The surface this nanobody covers is a hydrophobic patch on a helix and neighbouring strands, bordered by loops and charged side chains. It belongs to a colicin D domain-containing protein from Haloferacaceae, of which the sequence shown may be a single domain.

Target: MGDRHRNSGASTPEKFKHASDFGVSGSWNKENKQKFKRALIDHITDSDTIVIDGTYHNKPVIHLFNTVTNNNVITSQSGEFISGWALSEDQKKHITTTGDL

Starting nanobody: QVQLVESGGGLVQAGGSLRLSCAASGRTSRIFAMGWFRQAPGKERESVAAINWRTGSTHYADSVKGRFTISRDNSKNTVYLQMNSLKPEDTAVYYCAALLLIFDWDEDWYDYWGQGTQVTVSS

A model of the two together, with the target as the first chain:
């Protein structure tokens, strides 16, 4: 028996898993989805965010890494949000040297 | 941040033409797509046209196909909406919008919006 989503019918709680790294807390609901999207847009347009072409789980992606907050946002090459979180020191070293996570 | 400024709206007689412009400024290298929306009084905002900033592919609402054309000028970070054969039903506030991030469950497709420009088509 697998776990159920807290919000009925929600299909991507995994993408919300790290929302607190971007200052968004609480359950997977319409309000917090909008707050999370706003935080992600603020992240990718921030002047300290750099673009790193690389991989994630061996698939080509774009990393949008903020050098001040250490948050990284991962998108497909077509602009679709994949995931994001505050990177560890080792993860920062990996993406800034190889672009791989 | 991204800022969008529309221009080119006005009053025109039915059958006439207008060309709307939308200039983008700020972190425009992050823009993936741009589009035009419209909202008539008492109605929901509706999509009119969109253009993929990287590939140039376009999409139109059925109600404007063959009459409206969206185009871009990447050197000026500007998108245009050429509106021909205008009808009174095209009367609305027209909004430019920019898409930076696709998020599968987002009911708002676009991330930045202009303030809008009024288009009024008189019979």
């Amino acid at each position: 028996m697998g776990d159920r989503h807290r919000n009925s019918g929600a299909s991507t709680p995994e993408k919300f898993k790290h929302a607190s790294d971007f200052g968004v807390s609480g359950s997977w609901n319409k309000e917090n989805k909008q707050k999370f999207k706003r935080a992600l847009i603020d992240h990718i347009t921030d002047s300290d965010t750099i673009v790193i072409d690389g991989t994630y789980h061996n698939k080509p992606v774009i990393h949008l890494f903020n050098t001040v907050t250490n948050n990284n946002v991962i998108t497909s090459q077509s602009g679709e949000f994949i995931s994001g979180w505050a990177l560890s020191e080792d993860q920062k070293k990996h993406i800034t040297t190889t672009g791989d996570l | 941040q991204v800022q969008l400024v529309e221009s080119g709206g006005g009053l025109v007689q039915a059958g006439g033409s207008l060309r709307l412009s939308c200039a983008a400024s700020g972190r425009t290298s992050r823009i993936f797509a741009m589009g035009w929306f419209r909202q008539a009084p008492g109605k929901e905002r509706e999509s009119v046209a969109a253009i993929n900033w990287r590939t140039g592919s376009t999409h139109y609402a059925d109600s404007v196909k063959g009459r409206f054309t969206i185009s871009r000028d990447n050197s000026k970070n500007t998108v245009y909406l050429q509106m021909n054969s205008l009808k009174p039903e095209d009367t609305a506030v027209y909004y430019c919008a920019a898409l930076l991030l696709i998020f599968d469950w987002d009911e708002d497709w676009y991330d930045y919006w202009g303030q809008g420009t009024q288009v009024t088509v008189s019979s």

All structures here are modelled, and every effect on binding is a prediction drawn from them, not a measurement. Residues are numbered sequentially along each chain, with no antibody numbering scheme. Each mutant is made from, and compared with, the best design so far, called the template. Edits are always in the binder.

We begin with S29D in CDR1, where the serine has no steady contact with the target. The model expects binding to rise. The aspartate makes no steady contact either, and although binder D104 no longer lies near the like charge of target E80, the contacts give no clear explanation. S29D enters the template.

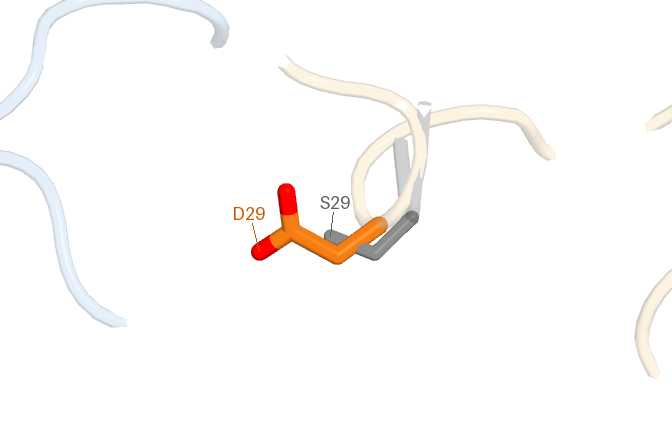
The S29D site, with no target residue near enough to draw; close-ups show the old side chain in gray, the new in orange and target residues in blue. Dashes in these pictures mark polar contacts in a single prediction; only those that persist from model to model count as bonds in the text.

The next mutant combines I102E and D106Y in CDR3. I102 rests on target G79 and E80 and pairs its backbone with G79 and F81, while D106 forms a salt bridge with target K37. Incorporating both is predicted to reduce affinity sharply. No reliable bound arrangement emerges. Placing an acid beside E80 and removing a salt bridge could each hurt, but we cannot separate them.

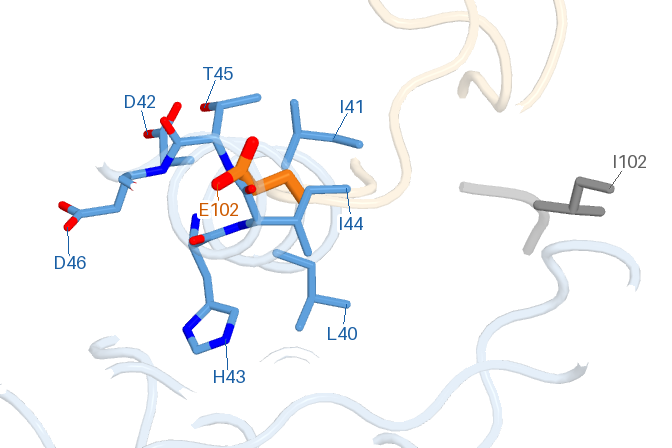
I102E, overlaid on the template's pose, with target residues L40 through D46.

F103H changes a CDR3 ring that lies against target K37, L40 and F81. Against the template, predicted binding is far weaker. The model cannot place this mutant with confidence; presumably a smaller, more polar ring suits these greasy neighbours poorly.

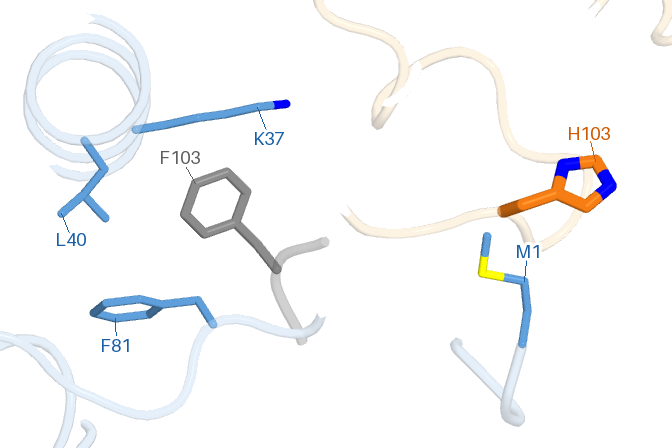
F103H, overlaid on the template's pose, with target K37, L40 and F81.

Now take R30L with I102L. R30, in CDR1, hydrogen-bonds to the backbone of target I44 and T49 and touches V51; I102 lies along target G79 to F81. For this pair, the model expects binding to fall steeply. L30 merely touches target T45, and L102 keeps the backbone pairing but stops packing on G79. Losing the hydrogen bonds at 30 is a plausible cause, though either edit could be responsible.

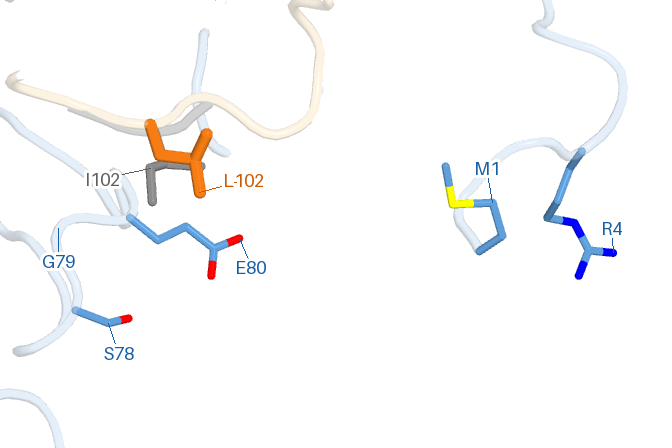
I102L with target S78, G79 and E80.

I102F alone replaces the isoleucine over target G79 and E80. This edit is predicted to boost affinity. Phenylalanine keeps the same partners and backbone hydrogen bonds. Glycine has no side chain, so a broad, flat ring may cover this stretch of loop better. I102F is carried forward.

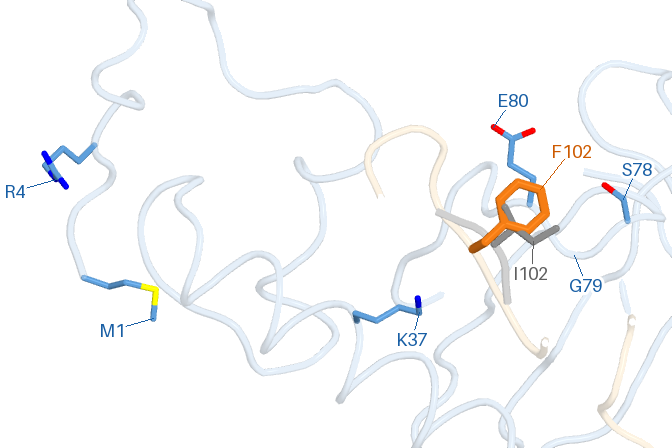
I102F with target K37, S78, G79 and E80.

L101I alters a CDR3 leucine that nestles among target K37, L40, I44 and F81, its backbone hydrogen-bonded to K37. Mutant and template come out about equivalent in predicted binding. Isoleucine retains these contacts and adds target I41 and T75. The pocket seems to accept either shape of aliphatic side chain, and the template keeps leucine.

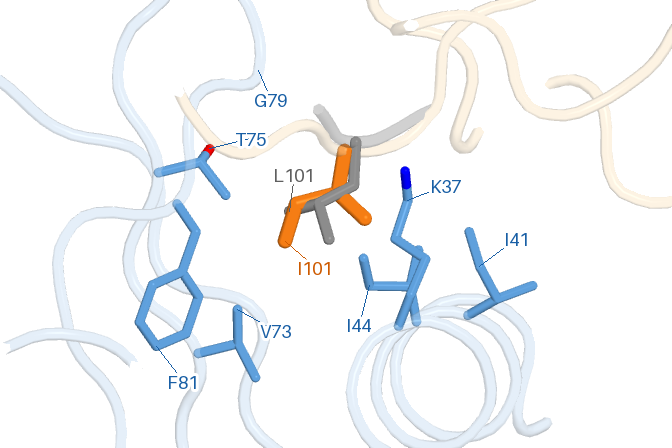
L101I with target K37, I41, I44, T75 and F81.

F103L removes a ring that, in the current template, touches target K15, F36, K37, L40 and F81. The model expects binding to fall. Leucine reaches only K37 and F81, although binder W105 picks up F36 and L40. Together with the histidine result, this suggests the site needs both bulk and hydrophobicity.

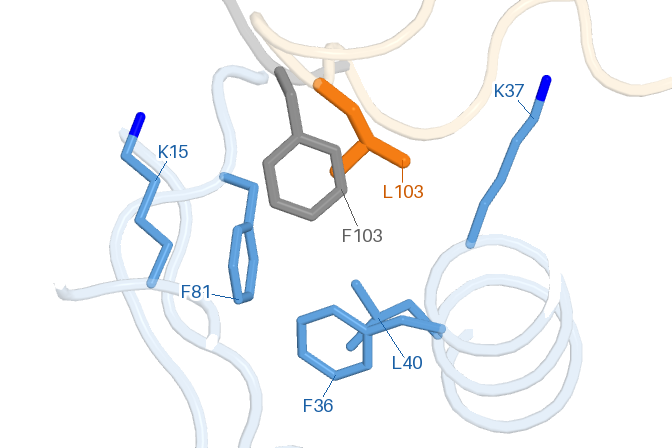
F103L with target K15, F36, K37, L40 and F81.

L101N puts an amide in place of the leucine among target K37, L40, I44 and F81. Incorporating it is predicted to reduce affinity greatly. Asparagine gains a hydrogen bond to the F81 backbone but loses K37 and L40. One new bond probably cannot pay for burying a polar group in a pocket that suits leucine and isoleucine.

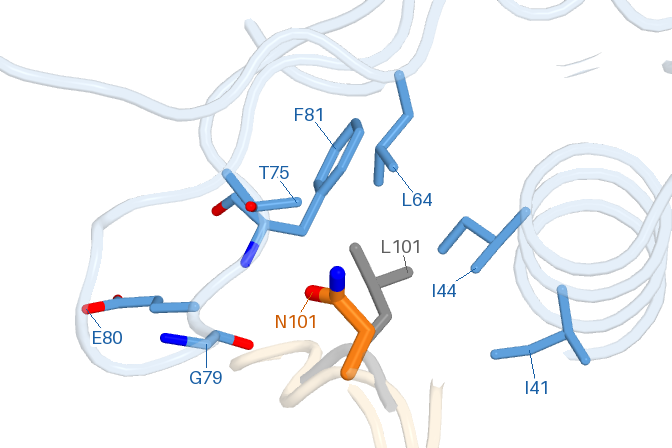
L101N with target I41, I44, T75 and F81.

D111L changes a CDR3 aspartate that forms a salt bridge with target K37 and leans on I41. Relative to the template, modelled binding is much weaker. Leucine only grazes I41, and the hydrogen bond from the binder's L101 backbone to K37 disappears along with the bridge. The aspartate may hold this lysine in place for other partners.

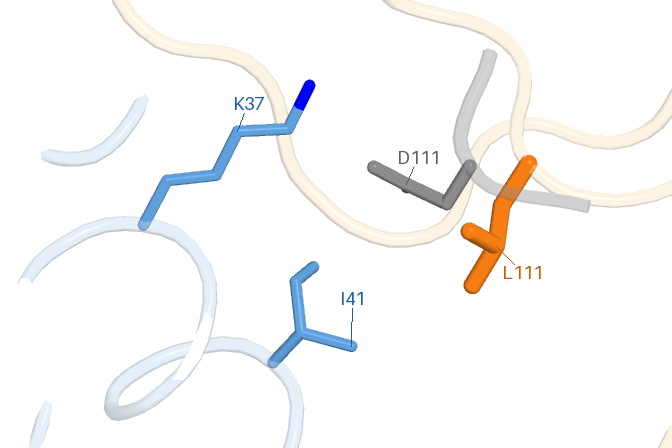
D111L with target K37 and I41.

F102V shrinks the side chain lying on target G79 and E80. For this edit, the model expects binding to drop. Valine keeps the same partners and backbone pairing, though binder L101 loses K37. Since phenylalanine also outdoes isoleucine, the amount of surface covered probably matters here.

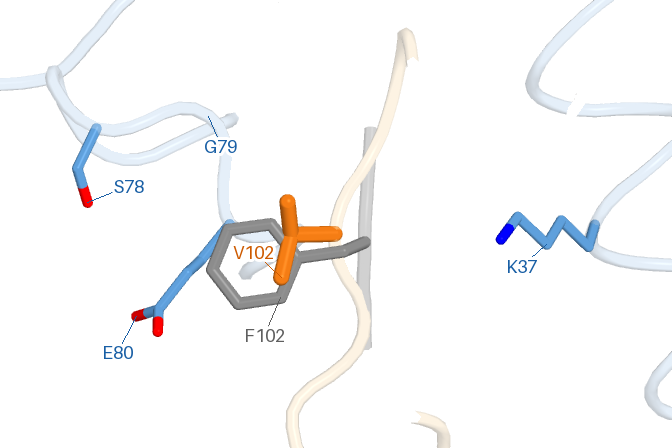
F102V with target K37, S78, G79 and E80.

R30K and F32M arrive together in CDR1. R30 bonds to the backbone of target I44 and T49 and touches I44 and V51, while F32 contacts target I62 and Q77 to G79. Incorporating the pair should, by the model, boost affinity. Lysine preserves the arginine's contacts. Methionine keeps I62 and G79 and trades Q77 and S78 for L64, while binder N52 gains a hydrogen bond to the target's Q77 backbone. A flexible chain may fit the hydrophobic strand residues better, but neither edit can be credited alone. Both join the template.

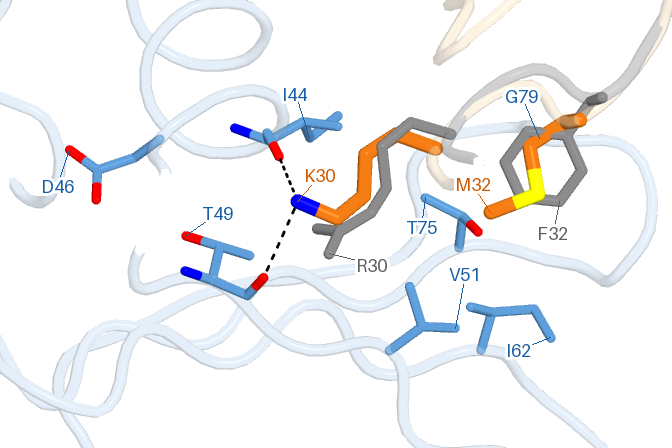
R30K and F32M with target I44, T49, V51, I62 and G79.

L100H changes a CDR3 leucine that only brushes target I41, I44, T45 and G79. Compared with the template, predicted binding is far weaker. Histidine does settle against I41 and T45, but binder L101 loses its hydrogen bond to K37 and binder M32 leaves I62. A rigid, polar ring may disturb its neighbours, so a light contact does not guarantee freedom to substitute.

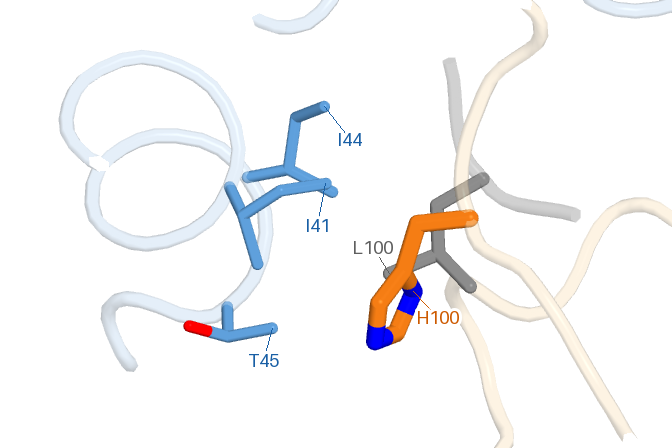
L100H with target I41, I44 and T45.

D111F puts a ring where the aspartate pairs with target K37 and touches I41. The model expects binding to fall. Phenylalanine finds no lasting contact, and binder L101 again loses its bond to K37. Hydrophobic bulk apparently does not replace the charge.

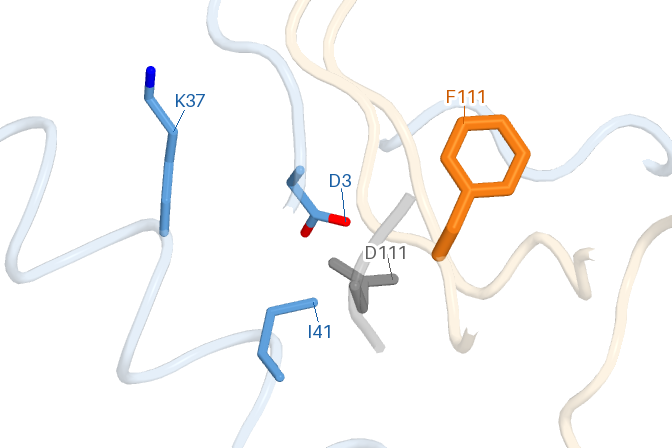
D111F with target D3, K37 and I41.

D111W tries a larger ring at the same position beside target K37 and I41. This is predicted to reduce affinity markedly. Tryptophan makes no steady contact, the binder shifts on the target, and binder Y112 comes off I41. Its size may compound the loss of the salt bridge.

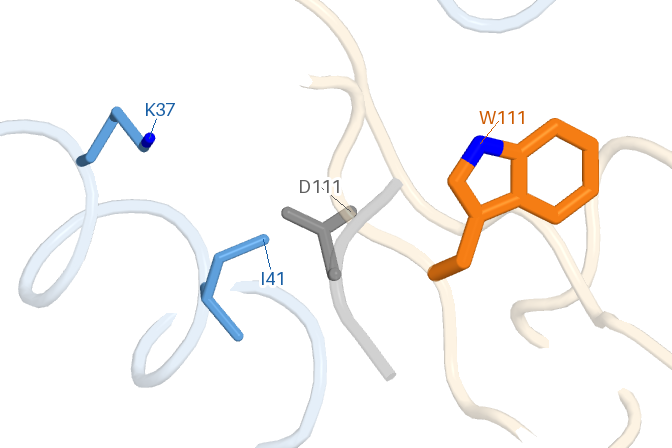
D111W with target K37 and I41.

Y112S trims the CDR3 tyrosine that rests on target I41. Against the template, computed binding is weaker. Serine no longer engages the target, probably because it is too short to cover that isoleucine.

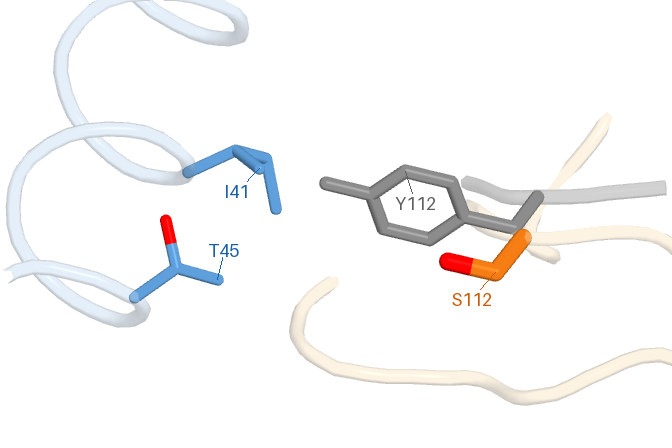
Y112S with target I41 and T45.

M32N replaces the methionine lying across target I62, L64 and G79. For this edit, the model expects binding to fall a long way. Asparagine retains only G79, and binder N52 loses its bond to target Q77. A short, polar side chain likely leaves the hydrophobic strand residues uncovered.

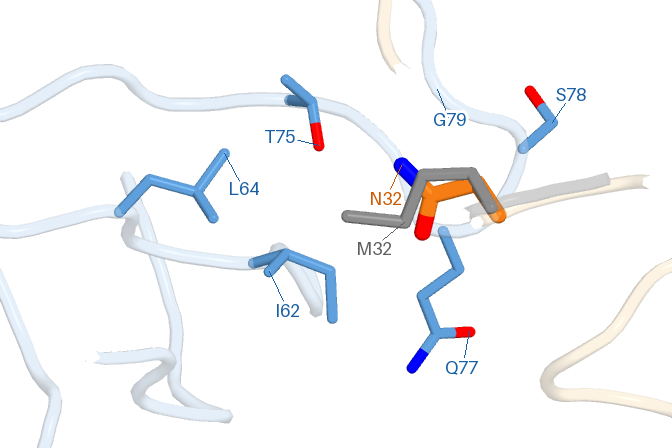
M32N with target I62, L64, Q77 and G79.

D111Y exchanges the aspartate at target K37 and I41 for a ring bearing a hydroxyl. Incorporating it is predicted to reduce affinity. Tyrosine holds no steady contact, and the bond from binder L101 to K37 is lost, as with every replacement here. The common thread appears to be the missing negative charge.

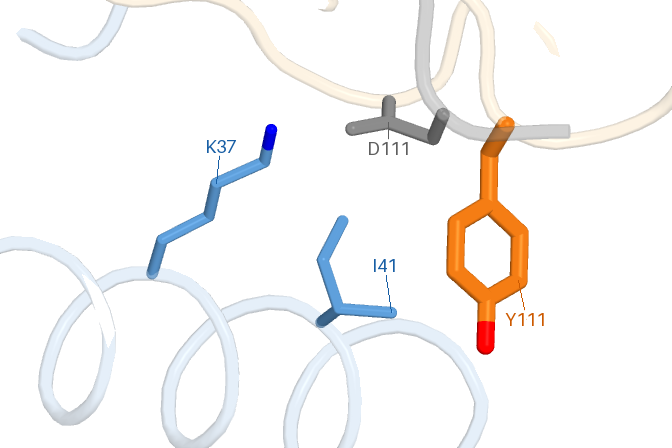
D111Y with target K37 and I41.

The best design overall carries S29D, R30K, F32M and I102F. It is predicted to bind far better than the starting nanobody, and its interface is modelled with confidence.

Final nanobody: QVQLVESGGGLVQAGGSLRLSCAASGRTDKIMAMGWFRQAPGKERESVAAINWRTGSTHYADSVKGRFTISRDNSKNTVYLQMNSLKPEDTAVYYCAALLLFFDWDEDWYDYWGQGTQVTVSS

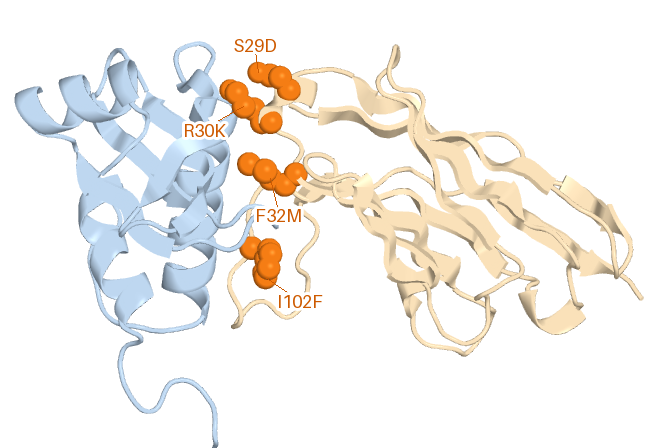
The final complex, with the target pale blue, the binder pale orange and side chains that differ from the start as orange spheres.

The predictions favor a hydrophobic CDR3 core. Binder position 101 takes leucine or isoleucine against target L40, I44 and F81, with leucine beside it at 100. Position 102 does best with phenylalanine over target G79 and E80, its backbone paired with G79 and F81. Position 103 wants phenylalanine against target F36, K37, L40 and F81, and tyrosine at 112 covers target I41.

Around that core, they favor aspartate at 111 for target K37, which binder D106 also engages. In CDR1, the preferred combination is aspartate at 29, lysine at 30 bonding to the backbone of target I44 and T49, and methionine at 32 on target I62 and L64. They argue against polar replacements at 32, 100, 101 and 103, smaller side chains at 102, 103 and 112, and trading the charge at 111 for hydrophobic bulk.